# Substitutions in a minibinder against a Tumebacillus KTSC domain

The surface that the binder covers on this KTSC domain-containing protein from Tumebacillus consists of strands and their neighbouring loops, where aliphatic side chains lie among polar and acidic ones. The 94-residue minibinder meets it mainly through its third and fourth helices.

Target sequence: MDWMSDLEARLQARELFQISIDGQIYTVDARGAEITFTNAYGRTDTFSTPDHLQTALQSRFESPVIALI

Starting binder: MSILEQFRELVRRLGEELGEDLARLLEIIFRYKAEVRGPEFAARLIVAQLEAAGNDPRKIVKVLKNIYKELVEVHGVRDEEAERLLERFARKYQ

Backbone model:
Amino acid sequence: MDWMSDLEARLQARELFQISIDGQIYTVDARGAEITFTNAYGRTDTFSTPDHLQTALQSRFESPVIALI
Amino acid sequence: MSILEQFRELVRRLGEELGEDLARLLEIIFRYKAEVRGPEFAARLIVAQLEAAGNDPRKIVKVLKNIYKELVEVHGVRDEEAERLLERFARKYQ
């Protein structure tokens, strides 16, 4: 997946960035020891590794319209 | 080309390919999103999302519906025209 490859690159670069999933905005903060994934309502999920986040996205969403902003 | 210029081109293309009512809905949603997050962010979000959706009207309507839902739930936006258009497209693209 093109977006999965782009996501991996930003996570490996330990960036703070936004991703839109089906029109909703999530903030991804990979600068710390853990990766945080915060939705538009302020709820935050935490992941130990890039792989854990990527797996969660694949299992959580069916055929999503995803773009890195 | 600037992100705002890309957004304007997207609106024009959408109107030609999928109809002026969908382009109108996009403009309304852009206006509200630009008010709460700034025009460059709004354009970046919409351009990126609709590029990912391609010319698939079901995906485009899903994206626009969800952007509007966030505007309602987080920012208290209410717009009768946008809601009528979203209802029409939900029926059209079940």

All structures and effects described here come from computational prediction, and binding has not been measured. Every substitution is in the binder, and each variant is built on and compared with the incumbent, the best design so far.

## Leucine in place of Ala52

Ala52, in helix 3, only grazes target Val65 and Ile66. Leucine here is expected to reduce affinity. It rests against target Val65 and Ala67, so lost contact is not the explanation; the larger side chain may fit awkwardly.

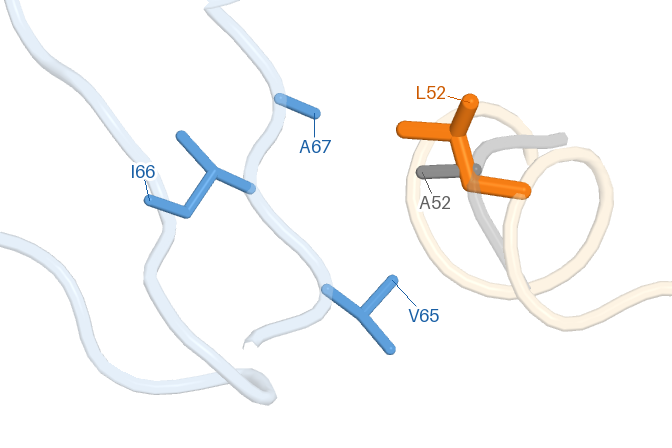
Leucine (orange) in place of Ala52 (gray), with target Val65, Ile66 and Ala67 (blue). Dashes in these pictures mark polar contacts in a single prediction; some don't hold up in repeat predictions, and the text doesn't count them.

## Tyrosine in place of Ala53, leucine in place of Lys62

Ala53 lightly brushes target Val65, while Lys62 forms a salt bridge with target Asp22. The pair is predicted to destabilize the complex greatly. No reliable binding arrangement emerges, and either the lost charge or the added bulk could be responsible.

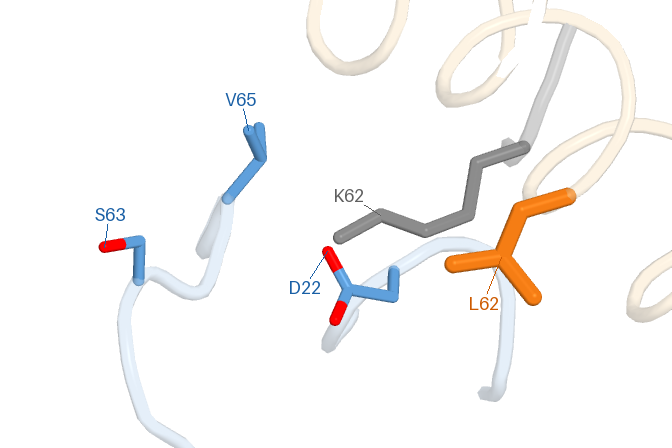
Leucine in place of Lys62, with target Asp22, Ser63 and Val65.

## Threonine in place of Ile67

Ile67, in helix 4, lies against target Gly23. Threonine is expected to enhance affinity, and this variant becomes the incumbent. Its hydroxyl hydrogen-bonds to the Gly23 backbone, and binder Glu70 gains a bond to the backbone of target Ile25, although binder Gln49 loses backbone bonds. A small polar group probably suits the main chain that glycine leaves exposed.

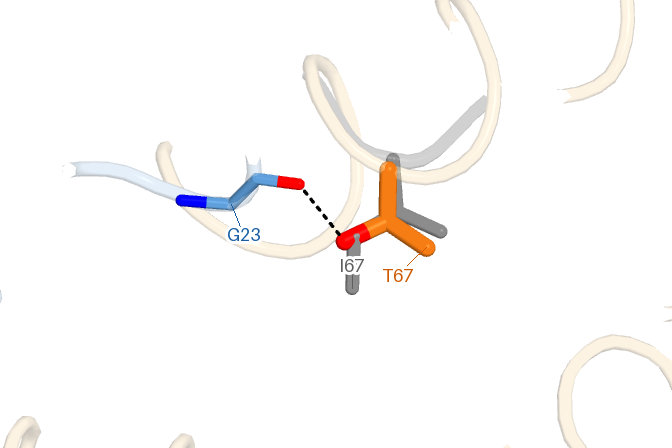
Threonine in place of Ile67, with target Gly23.

## Leucine in place of Gln49

Gln49 hydrogen-bonds to target Ser20. With leucine, predicted affinity falls. The new side chain touches target Ser20, Gly23 and Ala67, but nonpolar contact apparently cannot compensate for depriving the serine of its partner.

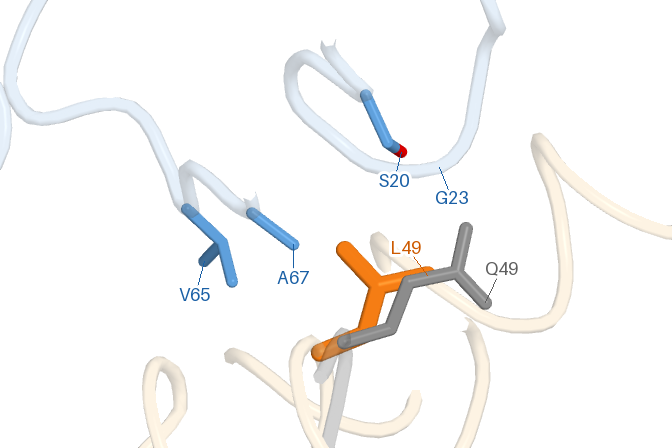
Leucine in place of Gln49, with target Ser20, Gly23, Val65 and Ala67.

## Leucine in place of Thr67

Thr67 bonds to the backbone of target Gly23. Leucine is predicted to destabilize the complex severely. It still touches Gly23, but its position's hydrogen bond disappears, as does that from binder Glu70 to target Ile25. Binder Gln49 regains its backbone bonds, which suggests that these are worth less.

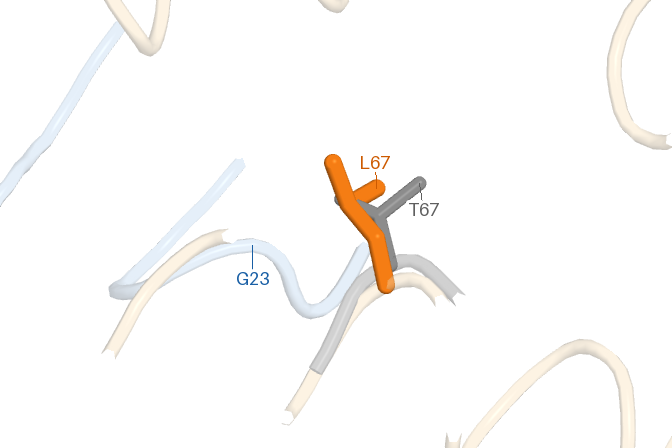
Leucine in place of Thr67, with target Gly23.

## Histidine in place of Thr67

This substitution exchanges the hydroxyl bonded to target Gly23 for a polar ring. A large reduction in affinity is expected. The binder cannot be placed with confidence, suggesting that this position needs small size as well as polarity.

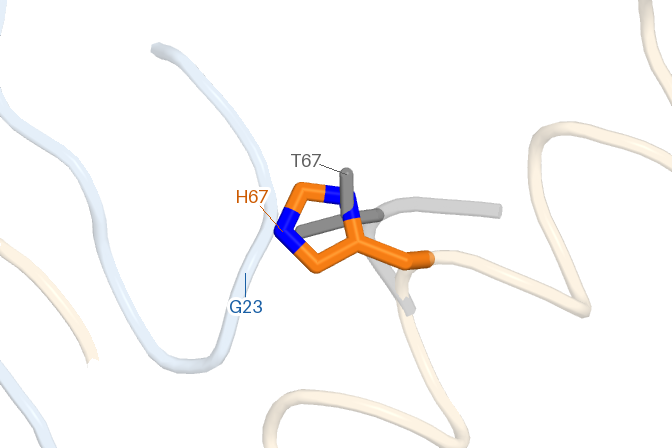
Histidine in place of Thr67, with target Gly23.

## Tyrosine in place of Arg37

Arg37, in helix 2, hydrogen-bonds to target Gln18. Tyrosine is predicted to stabilize the complex and joins Thr67 in the incumbent. It settles against target Ile25, and covering that hydrophobic side chain may be worth more than a bond from a flexible arginine.

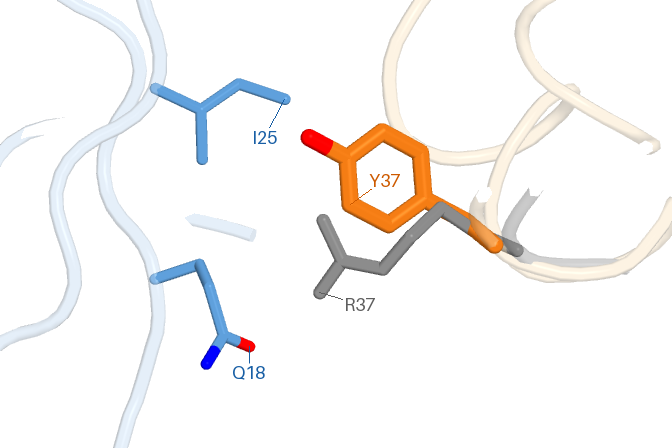
Tyrosine in place of Arg37, with target Gln18 and Ile25.

## Tryptophan in place of Phe41

Binder Phe41 contacts target Gln18 and Ile69. Tryptophan leaves expected affinity about the same and is not retained. It keeps only the Ile69 contact, so the larger ring seems to offer no advantage.

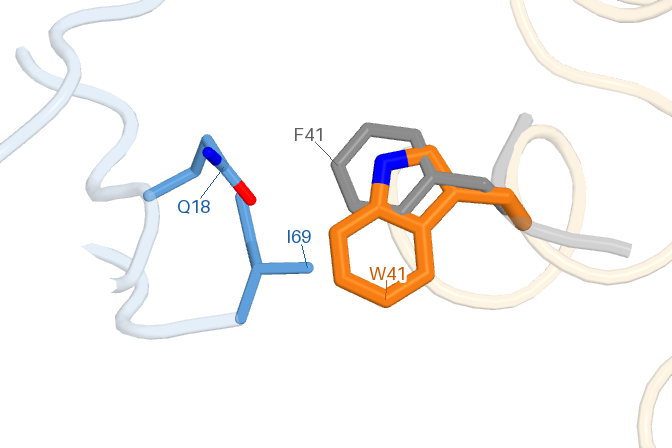
Tryptophan in place of Phe41, with target Gln18 and Ile69.

## Methionine in place of Ala52

In this incumbent, Ala52 sits against target Ala67. Methionine is expected to reduce affinity. It reaches target Ile66 as well, but as with leucine, more contact brings no benefit, perhaps because space is limited.

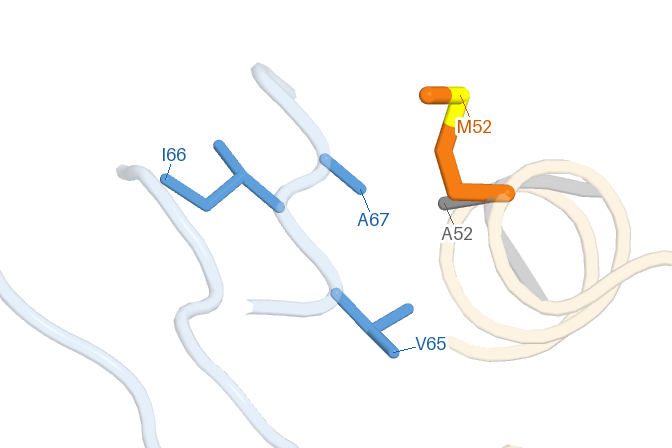
Methionine in place of Ala52, with target Val65, Ile66 and Ala67.

## Tyrosine in place of Phe41, isoleucine in place of Leu45

Phe41 touches target Gln18 and Ile69, while Leu45 touches target Ile25 and Ile69. Together the substitutions are predicted to stabilize the complex, and both are carried forward. Both new residues contact Ile69, and binder Tyr41 hydrogen-bonds to Gln18. Binder Arg44 gains a bond to the Ile69 backbone, while binder Tyr37 leaves Ile25. The added bonds plausibly explain the gain, though neither substitution can be credited alone.

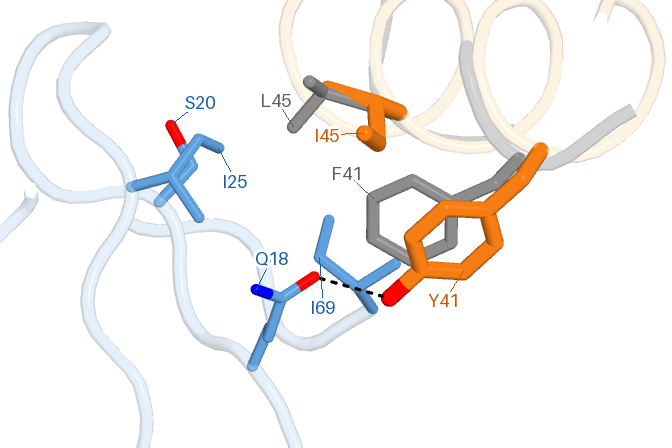
Tyrosine in place of Phe41 and isoleucine in place of Leu45, with target Gln18, Ser20, Ile25 and Ile69.

## Arginine in place of Lys59

Lys59 lies alongside target Val65. Predicted stability is essentially unchanged with arginine, so lysine stays. The Val65 contact persists, probably because either residue offers a long aliphatic stem.

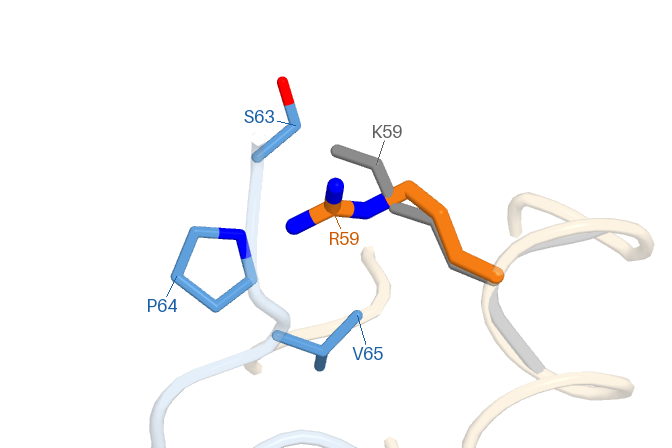
Arginine in place of Lys59, with target Ser63, Pro64 and Val65.

## Serine in place of Met1, tyrosine in place of Glu70

Met1 has no persistent target contact, whereas Glu70 bonds to the backbone of target Ile25 and touches Ile25 and Ala40. This variant is expected to reduce affinity. Ser1 is likewise unengaged, and Tyr70 keeps only the Ala40 contact, making the lost backbone bond the likelier cause.

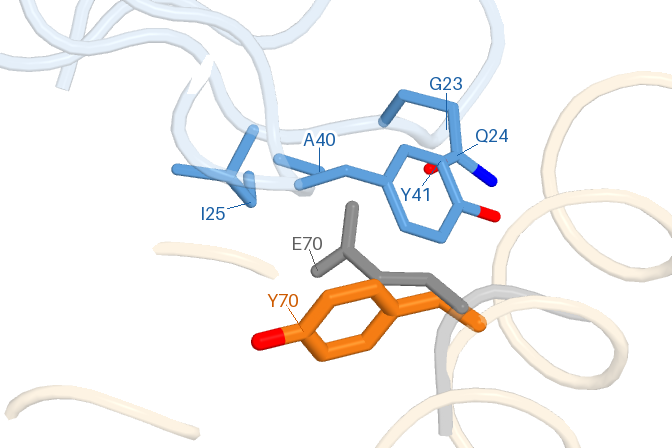
Tyrosine in place of Glu70, with target Gln24, Ile25, Ala40 and Tyr41.

## Leucine in place of Glu70

Here only Glu70, the partner of the target's Ile25 backbone, changes. The prediction is a strongly destabilized complex. No dependable arrangement is found, plausibly because leucine cannot accept a hydrogen bond as the carboxylate does.

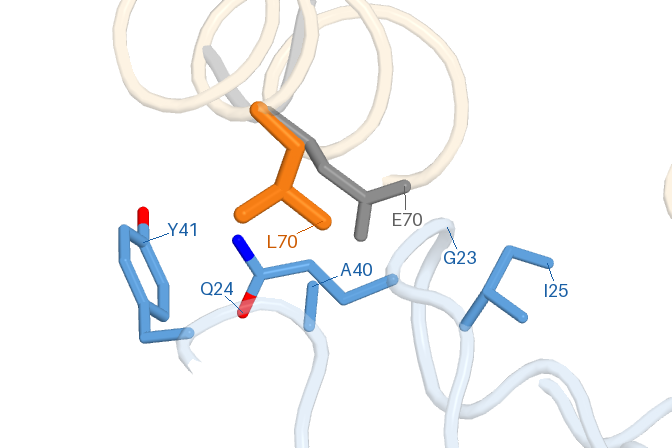
Leucine in place of Glu70, overlaid on the incumbent's pose, with target Gln24, Ile25 and Ala40.

## Leucine in place of Gln49, glutamine in place of Ala53

Gln49 bonds to target Ser20, and Ala53 scarcely reaches target Val65. Changing both is expected to reduce affinity sharply. Leu49 touches Ser20 without bonding, Gln53 meets Val65, and binder Arg44 and Lys62 lose their bonds to the target backbone. The penalty exceeds that of Leu49 alone in an earlier incumbent, so bulk at position 53 may contribute.

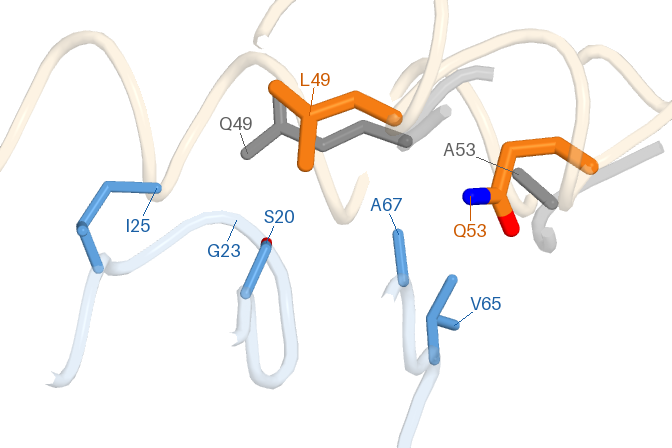
Leucine in place of Gln49 and glutamine in place of Ala53, with target Ser20, Val65 and Ala67.

## Histidine in place of Lys62, aspartate in place of Glu70

Lys62 pairs with target Asp22 and bonds to the backbone of target Ser63, while Glu70 bonds to that of target Ile25. These substitutions are predicted to destabilize the complex. His62 merely touches Asp22, and Asp70 bonds to target Gln24 instead. Both may be too short for the original interactions, and histidine is mostly uncharged, but their effects cannot be separated.

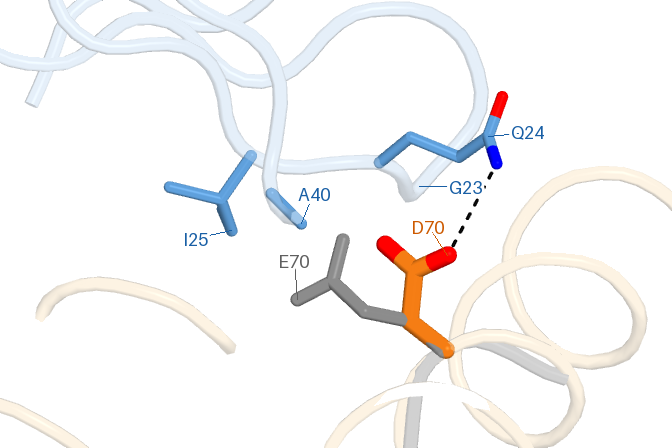
Aspartate in place of Glu70, with target Gly23, Gln24, Ile25 and Ala40.

## Tyrosine in place of Val63

Val63 nestles among target Asp22, Gly23 and Val65. Expected affinity drops steeply with tyrosine. Of these contacts only Gly23 remains, and binder Arg44, Ala52 and Lys62 also lose interactions, as though the ring wedges the surfaces apart.

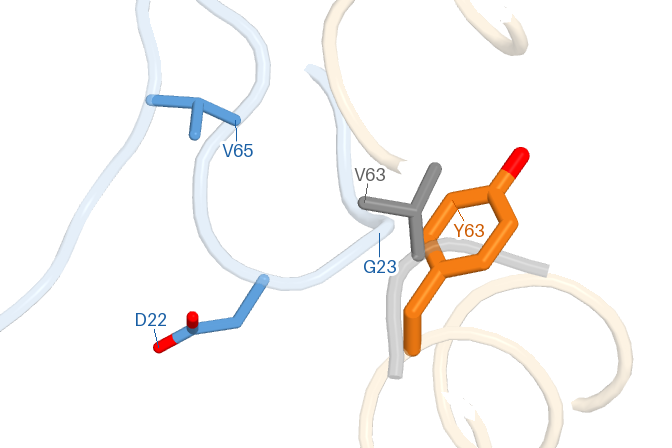
Tyrosine in place of Val63, with target Asp22, Gly23 and Val65.

## Glutamine in place of Glu73

Glu73 leans on the target's Tyr41 and hydrogen-bonds to it. Glutamine is predicted to make little difference to stability, and the incumbent stands. The amide preserves both interactions, so the charge appears dispensable.

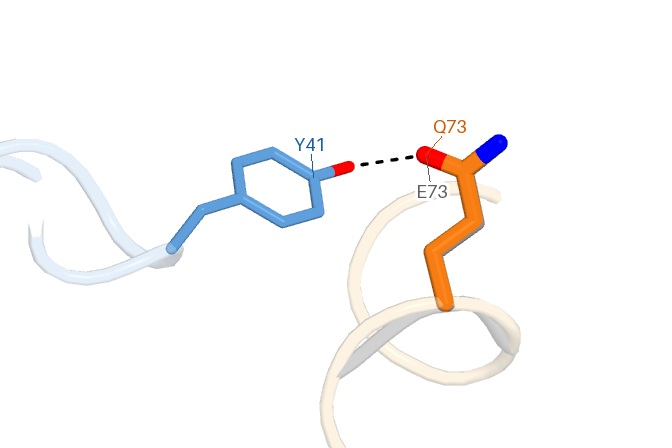
Glutamine in place of Glu73, with target Tyr41.

## Isoleucine in place of Ala48, tyrosine in place of Glu70

Ala48 skims target Ala67, Leu68 and Ile69, while Glu70 holds the backbone of target Ile25. The combination is expected to reduce affinity greatly. Ile48 contacts Ala67, and Tyr70 contacts target Ala40 and Tyr41, but the Ile25 bond is lost, along with that from binder Arg44 to Ile69. Since the earlier Tyr70 variant suffers less, crowding at position 48 probably adds to the cost.

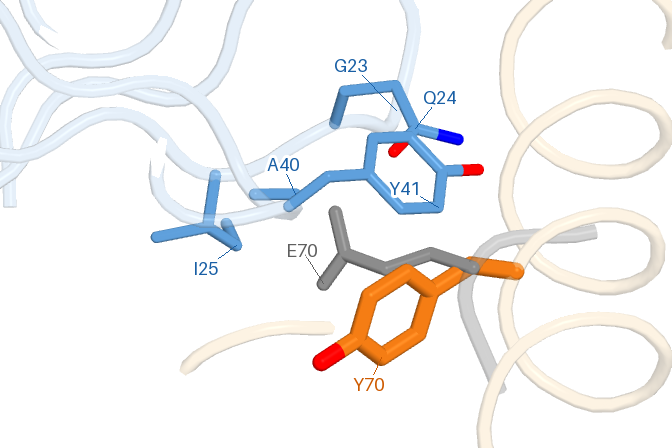
Tyrosine in place of Glu70, with target Ile25, Ala40 and Tyr41.

## Histidine in place of Arg44, alanine in place of Val63

Arg44 bonds to the backbone of target Ile69, and Val63 contacts target Asp22, Gly23 and Val65. Marked destabilization is predicted for this pair. His44 touches Ile69 without bonding, and Ala63 hardly reaches Asp22 and Gly23. The missing bond, the looser fit or both may account for the result.

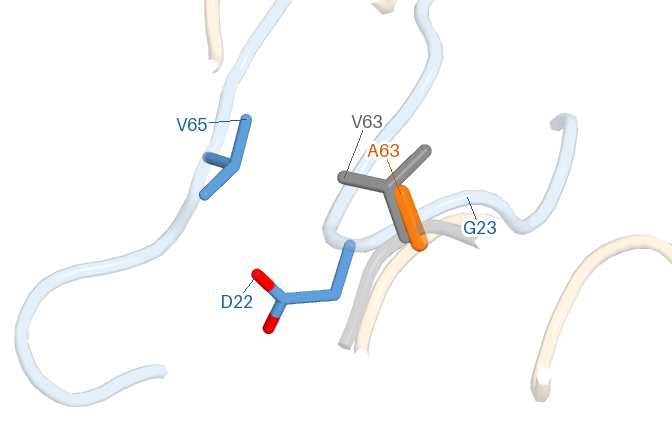
Alanine in place of Val63, with target Asp22, Gly23 and Val65.

## The final design and what the target favors

The best design carries tyrosine in place of Arg37 and of Phe41, isoleucine in place of Leu45, and threonine in place of Ile67. Its interface is modelled with confidence, and its predicted affinity is far higher than that of the starting binder.

Final binder: MSILEQFRELVRRLGEELGEDLARLLEIIFRYKAEVYGPEYAARIIVAQLEAAGNDPRKIVKVLKNTYKELVEVHGVRDEEAERLLERFARKYQ

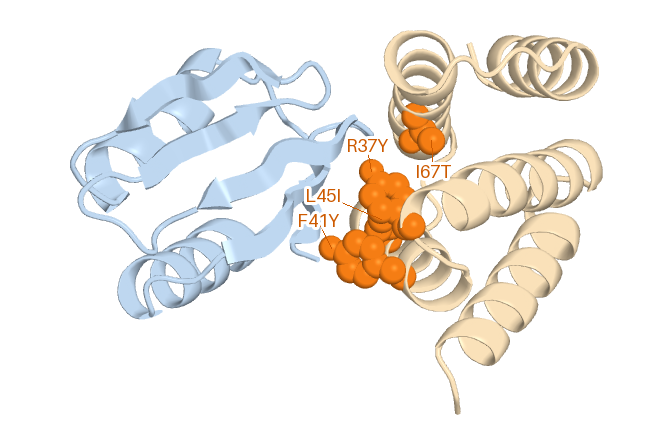
The final complex, with the target pale blue, the binder pale orange and the substituted side chains as orange spheres.

The predictions favor a binder that hydrogen-bonds to the target's exposed backbone. On helix 4, this means a small hydroxyl-bearing residue at 67 for target Gly23, glutamate at 70 for target Ile25, and lysine at 62 for the Ser63 backbone and Asp22 charge of the target. A compact hydrophobic valine fits at 63. Position 59 accepts lysine or arginine, and 73 glutamate or glutamine.

On helix 3, the favored arrangement has glutamine at 49 for target Ser20, with tyrosine at 41, arginine at 44 and isoleucine at 45 around target Gln18 and Ile69, although the evidence for those three comes from paired substitutions. Tyrosine is favored at 37, even though its target contact does not persist.

The predictions disfavor bulky or nonpolar residues at 67, an aromatic ring at 63, and exchanging the hydrogen bonds of 49 or 70 for hydrophobic contact. They also argue against enlarging the binder's Ala52 and, less certainly, Ala48 and Ala53.